Substitutions in a Minibinder for a Carboxymuconolactone Decarboxylase-like Protein

The target is an Actinomycetes protein containing a carboxymuconolactone decarboxylase-like domain. Its site is a mostly helical surface, with some loop residues, that mixes charged and hydrophobic side chains.

Target sequence: MTGTHRLLEGNIMTGVNLSKQHPSVYKSLMKLDADVKAALETAGVDPLLVELVKIRVSQLNGCAFCLRMHTRDAVAKGETTDRLAVVAAWWEAQYFSDQERAALALAEQVTALAVPERRTWDDGSLTDEQVSAISWLATVMNAWNRVAVTSHYPVAP

Starting minibinder, 84 residues: MTERERRIAEIREMYEEMFALLAEAKEEEDEEATEAAEDIAFDLKDIVRFNGGGGGIENASDEELAEAVEDFRQRLDEFLARYQ

Folding the sequences together gives this model.
């Protein structure tokens, strides 16, 4: 008798929603998110590039809630189905600019906390301000993914 | 327009108004007003976009919408009385 996977799943599914249990902590994350958005705008980072990073980080962390949200945001900003279809394998496609490729590589490195043998994002296409703003974006997006996944945010049709 | 639709529209209007007030407070460099505006604005953003993981305002229950309208009306009125 394992306490059944249904009972464990029920406890996990009825477990703690981080945003509802600690709303002040959740609101602090929203404040940080707003500050990062401002930094990206000041650094001149393209809004579509921002959405690509959010989508890629959400793919890596398996966050369906965030993935759907940022896919919808990207489409609303003019993103195409071709680019969305291949962003998970961006290095194999010719749909992404040098800046987008650098940003995606940086986001993957931030998410994995691994330093590849060669730093592919460091090709000079991004300024230091942009590298910092995009790194903060990936960091905050990782936090959002963890909040949503740990809280088991529903993703209903 | 149904009661549900009216409530959603009202919350969206308060969201827009509150973010405009927040931008004004930041432009004036009024730290106290900025903090007070952020408190309200981020709660409005939550119900509109996330609803604590419930999928945003279109997925909020009629009860949640009714409570939100009452709560945000009061908080916005109090903000305006104090900072405007």
């Amino acid at each position: 008798m394992t306490g059944t996977h249904r009972l464990l799943e029920g406890n996990i599914m009825t477990g703690v929603n981080l945003s509802k249990q600690h709303p002040s902590v959740y609101k602090s994350l929203m404040k940080l998110d707003a500050d990062v958005k401002a930094a990206l705008e000041t650094a001149g980072v393209d809004p579509l590039l921002v959405e690509l990073v959010k989508i890629r980080v959400s793919q890596l962390n398996g966050c369906a809630f965030c993935l759907r949200m940022h896919t919808r945001d990207a489409v609303a900003k003019g993103e195409t189905t071709d680019r969305l279809a291949v962003v998970a394998a961006w290095w194999e496609a010719q749909y992404f600019s040098d800046q987008e490729r650098a940003a995606l590589a940086l986001a993957e490195q931030v998410t994995a906390l691994a330093v590849p043998e060669r730093r592919t994002w460091d090709d000079g296409s991004l300024t230091d301000e942009q590298v910092s703003a995009i790194s903060w974006l990936a960091t905050v997006m990782n936090a959002w993914n963890r909040v949503a996944v740990t809280s088991h945010y529903p993703v209903a049709p | 327009m149904t009661e549900r639709e009216r409530r959603i529209a009202e919350i969206r209007e308060m969201y827009e108004e509150m973010f405009a007030l927040l931008a004004e407070a930041k432009e004036e460099e009024d730290e106290e007003a900025t903090e007070a505006a952020e408190d309200i604005a981020f709660d409005l953003k939550d119900i509109v976009r996330f609803n604590g993981g419930g999928g945003g305002i279109e997925n909020a229950s009629d009860e949640e919408l009714a409570e939100a309208v009452e709560d945000f009306r009061q908080r916005l009125d109090e903000f305006l009385a104090r900072y405007q």

All structures here are computed, and the effects on binding are estimates that have not been tested by experiment. Each variant is built on and compared with the template, the best design so far.

The first variant, D39E/D43A/D46T/R49K, ranks far worse than the starting template. Originally, binder D39 and D43 form salt bridges with target K27, D46 hydrogen-bonds to target Y26, and R49 pairs with target D73. The variant cannot be placed reliably on the target, so the loss cannot be traced to one substitution.

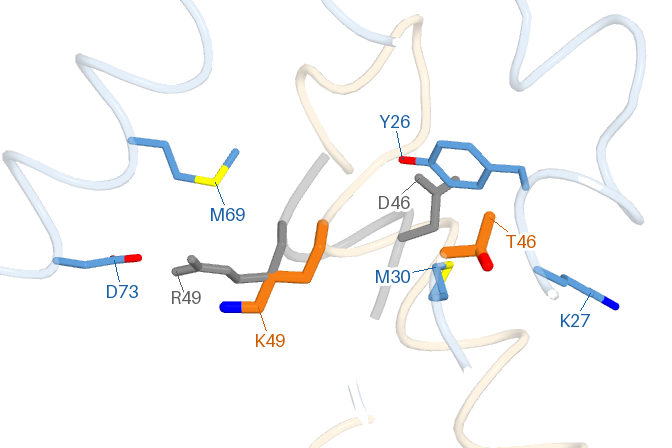
D46T and R49K near target Y26, M69 and D73, with old side chains gray, new ones orange and target residues blue. Dashes in these pictures mark polar contacts in a single prediction; the description keeps to bonds found in a majority of the models.

F42A reduces predicted binding. The phenylalanine, on the binder's second helix, lies against target K27, M30, K31 and A34. With alanine the binding mode becomes uncertain, probably because a methyl group cannot cover the methionine and the lysines' hydrocarbon stems.

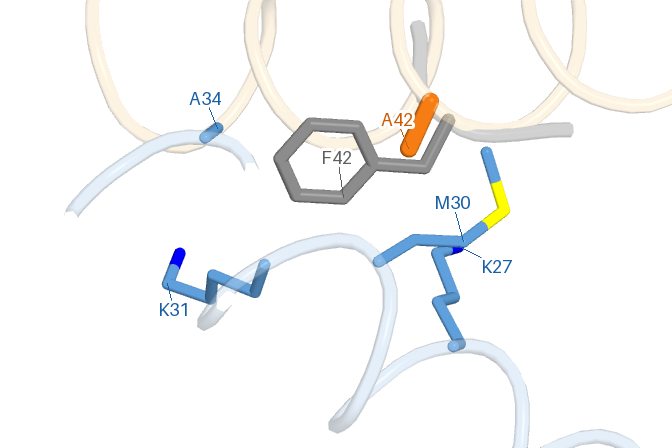
F42A beside target K27, M30, K31 and A34.

With G52H, the modelled interaction gets stronger. The glycine, in the loop after the second helix, offers only backbone hydrogen bonds to target N17 and S19. Histidine keeps the N17 bond, hydrogen-bonds to S19 and rests against S19, K20 and Y26, apparently filling unused space. This variant becomes the template.

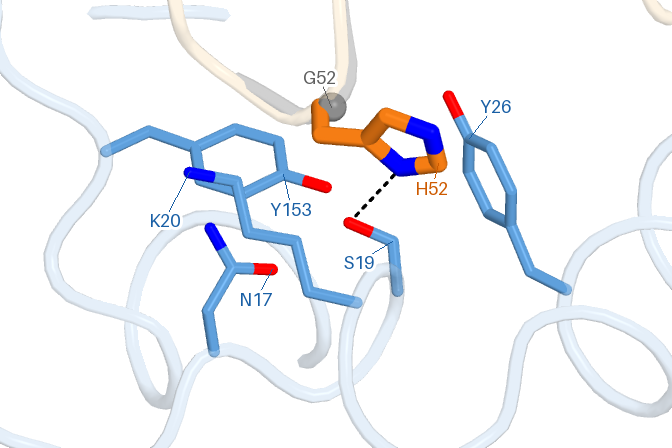
G52H among target N17, S19, K20 and Y26.

F19E/R49G/H52D/A60M underperforms severely in silico. It removes the histidine ring and the arginine that meets target M69 and D73, and no dependable complex emerges. Binder F19 and A60 have no lasting target contacts, though replacing them could disturb the fold.

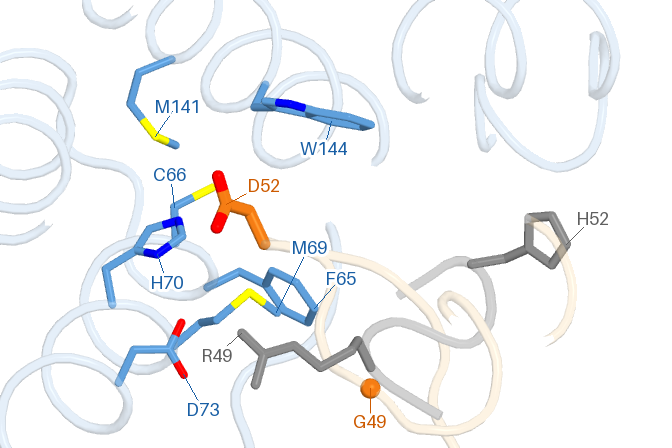
H52D and R49G, laid onto the earlier design's pose, near target F65, M69 and D73.

For D46I/H52S, predicted binding is greatly reduced. Isoleucine cannot reproduce the aspartate's hydrogen bond to target Y26, and serine offers much less surface than histidine. Either may matter, but the variant's position on the target is unresolved.

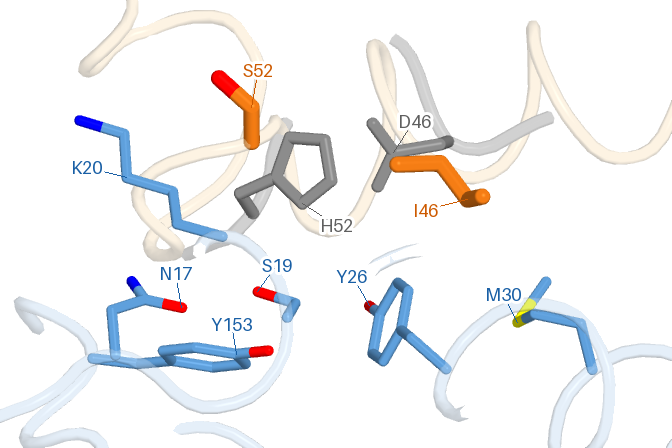
H52S and D46I near target S19, K20, Y26 and M30.

G54E/N59Y ranks better. Neither original loop residue makes steady contact with the target. Glutamate now forms a salt bridge with target K20, and tyrosine hydrogen-bonds to the backbone of target A156. Either or both could account for the gain, and both enter the template.

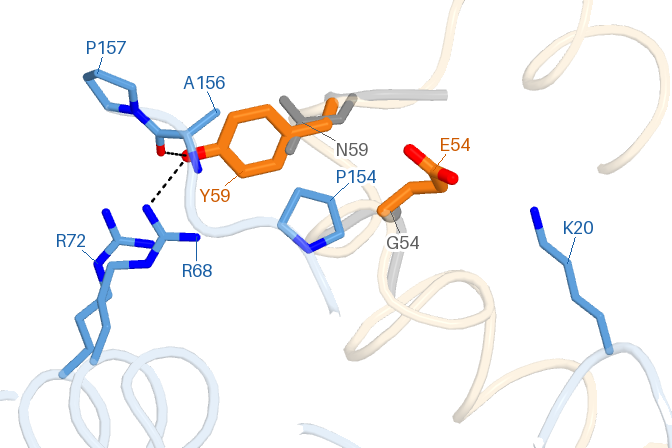
N59Y and G54E with target K20, P154, A156 and P157.

E54Y/G55W makes the modelled interaction much weaker. Where binder G55 only grazes target F65, tryptophan lies against F65, R68, M69 and R72. However, Y54 touches target K20 without pairing with its charge, and binder Y59 loses its bond to target A156. The added bulk seemingly fails to repay these polar losses.

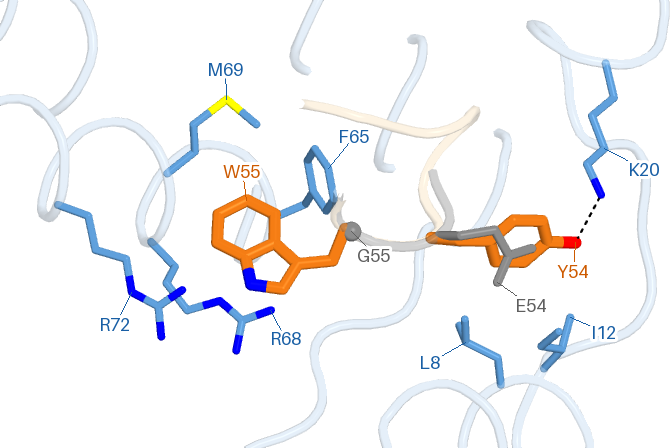
E54Y and G55W near target K20, F65, R68, M69 and R72.

E38M/H52V leaves predicted binding essentially unchanged. Methionine still leans on target K31 but gives up the salt bridge. Valine keeps the backbone bond to target N17 and the contacts with S19 and K20, losing Y26. An unfavorable approach of binder R75 to target K27 also disappears, so small effects may cancel. The template stands.

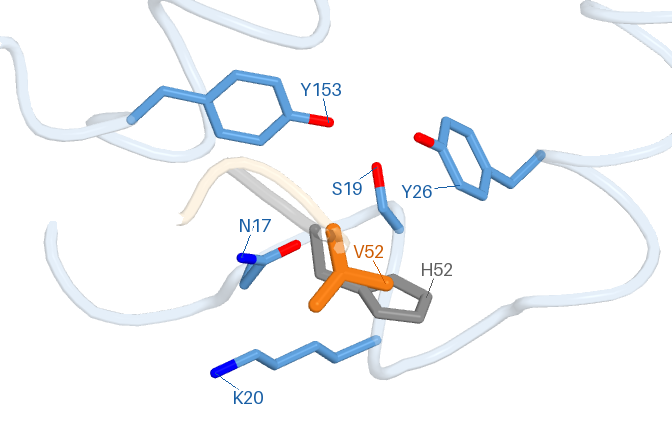
H52V beside target N17, S19, K20 and Y26.

E17R/F42L/E63A/F79Y outperforms the template in silico. Only position 42 touches the target consistently: phenylalanine here covers target M30, K31 and A34, whereas leucine covers K27, M30 and K31. Binder D46 also gains contact with target M30, and H52 a backbone bond to target S19. Leucine may seat the helix better, although the other substitutions could contribute indirectly. All four are carried forward.

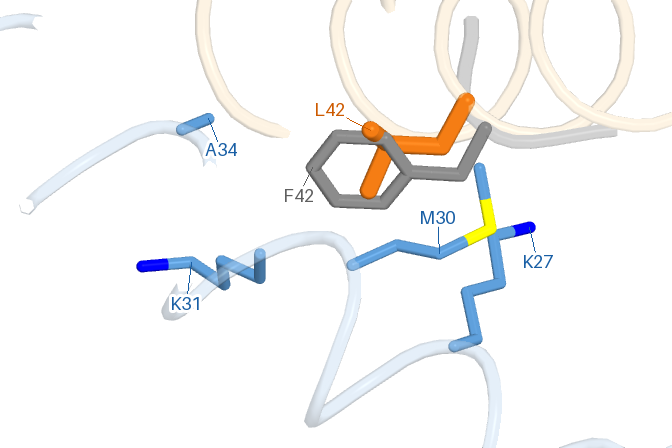
F42L against target K27, M30, K31 and A34.

D46Y/R49Q/F50V/Y59M ranks much worse. It removes the side chains that bond to target Y26, D73 and A156, and shrinks binder F50, which covers the hydrophobic patch of target M30, F65 and M69. Without a trustworthy complex, these changes cannot be weighed separately.

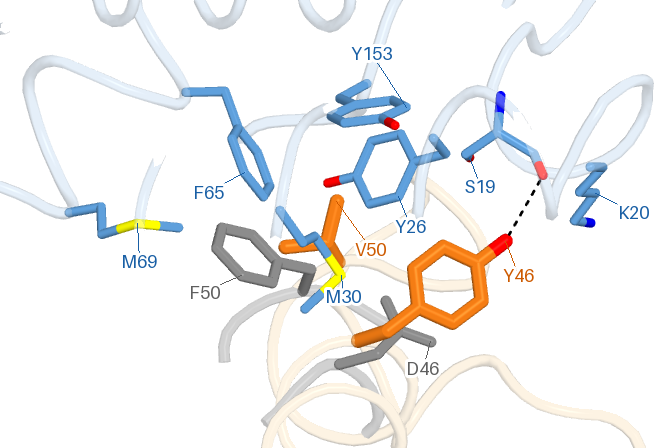
D46Y and F50V near target Y26, M30, F65 and M69.

After E27A, predicted binding is about the same. This position on the binder's first helix has no persistent target contact as either residue, which fits the neutral result. The template keeps glutamate.

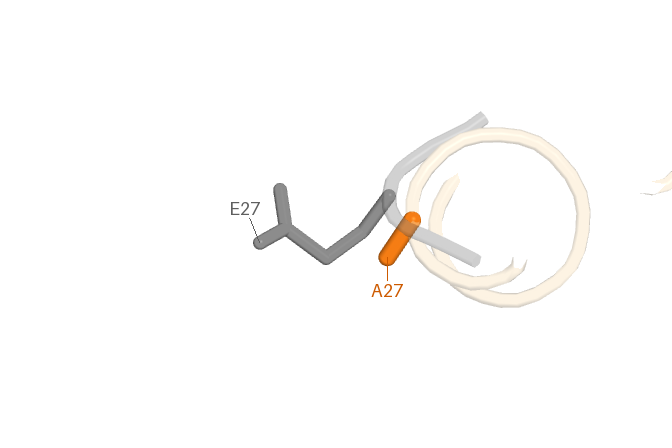
E27A, with no target residue close enough to be drawn.

E38Q/D46P/F50M/E54Q sharply reduces predicted binding. The side chains that hydrogen-bond to target Y26 and pair with K20 are replaced, as is the ring over F65 and M69, and the docking becomes uncertain. Proline, lacking a backbone amide hydrogen, may also distort the second helix.

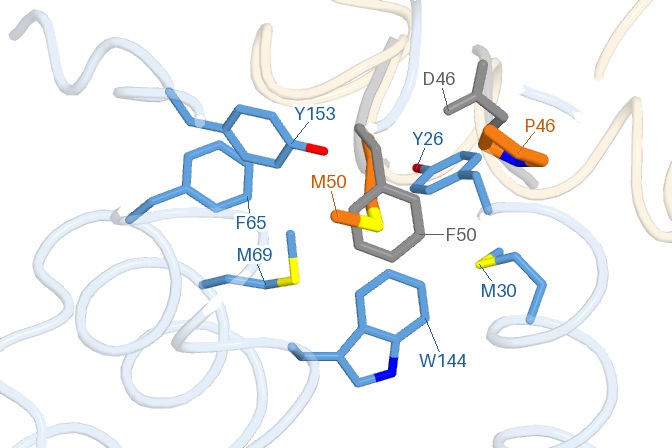
F50M and D46P near target Y26, M30, F65 and M69.

D43K ranks far below the template. A salt bridge with target K27 gives way to two neighboring positive charges. Binder D39 loses its backbone bond to K27, and L42 loses contact with it too, suggesting that repulsion disrupts the surrounding interface. A new salt bridge from binder E58 to target R72 and relief of the repulsion between binder R75 and target K27 do not compensate.

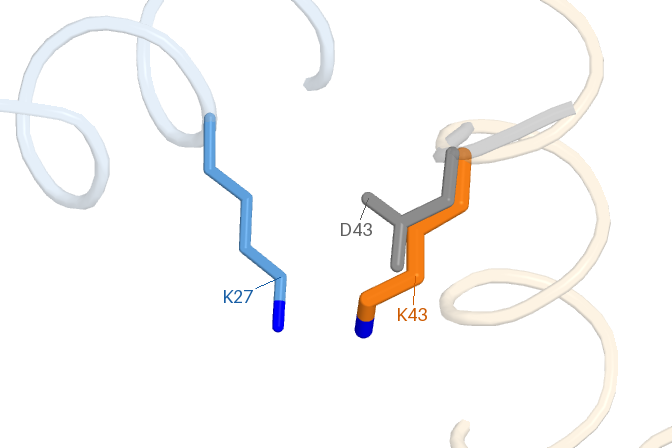
D43K next to target K27.

Under L42E/K45D/G53A/G55N, the modelled interaction gets far weaker. Glutamate replaces the leucine over target M30, and aspartate replaces a lysine that touches M30 and pairs with target D33, inviting repulsion. The two glycines, which only brush the target, may permit a particular loop shape. These are conjectures, since no reliable arrangement is found.

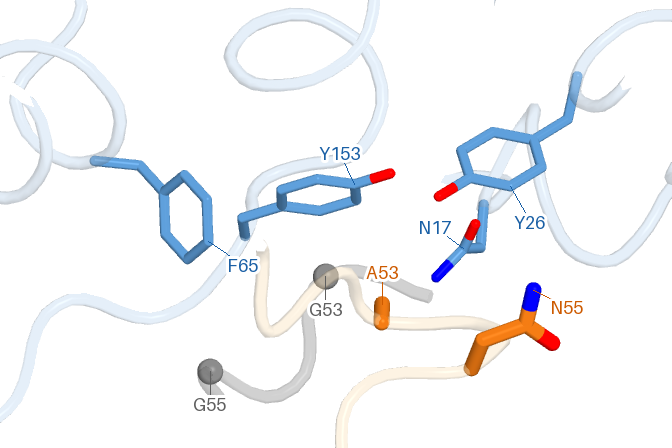
G53A and G55N near target N17, Y26, F65 and Y153.

E38P/L42M/D43Y/Y59P underperforms by a wide margin in silico. It removes the acid at 43 facing target K27 and the tyrosine bonded to target A156, alters the side chain over M30, and puts proline into the second helix. The complex is too uncertain to single out a cause.

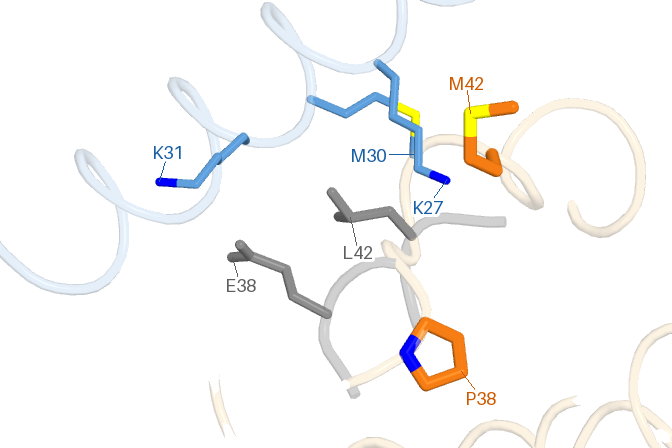
L42M and E38P, laid onto the earlier design's pose, beside target K27, M30 and K31.

With E38D/R49S, predicted binding is strongly reduced. In the template, binder E38 rests on target K31, close to the like charge of target D35; aspartate instead forms a salt bridge with K31. Serine, however, merely skims target M69 and loses the arginine's salt bridge with D73. That loss is the likelier cause, although R49S is not tested alone.

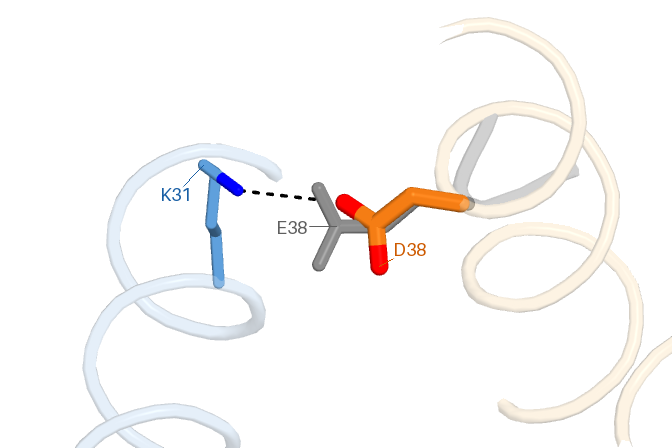
E38D beside target K31.

The best design overall carries E17R/F42L/G52H/G54E/N59Y/E63A/F79Y. It ranks far better than the start, and its interface is predicted with confidence.

Final sequence: MTERERRIAEIREMYERMFALLAEAKEEEDEEATEAAEDIALDLKDIVRFNHGEGGIEYASDAELAEAVEDFRQRLDEYLARYQ

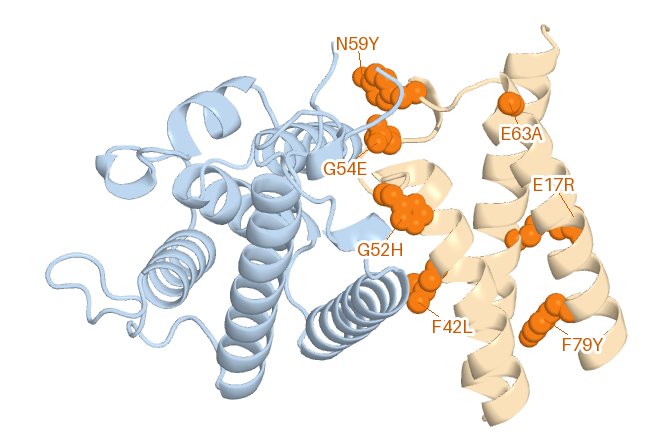
The final complex, with the target pale blue, the binder pale orange and side chains that differ from the start as orange spheres.

For this target, the predictions favor a binder helix with hydrophobic residues at 42 and 50, covering target M30, F65 and M69, framed by complementary charges. Leucine or phenylalanine serves at 42, and phenylalanine at 50. Acids at 39 and 43 meet target K27, aspartate at 46 bonds to Y26, and lysine at 45 and arginine at 49 pair with D33 and D73. Every variant replacing binder D46 or R49 ranks far worse, though always alongside other substitutions.

In the binder's loop, the predictions favor histidine at 52 against target S19, K20 and Y26, with valine apparently tolerated, and the combination of glutamate at 54 for K20 and tyrosine at 59 for the A156 backbone. They argue most directly against alanine at 42 and a positive charge at 43, and more tentatively against prolines in the second helix or trading the loop's polar bonds for aromatic bulk.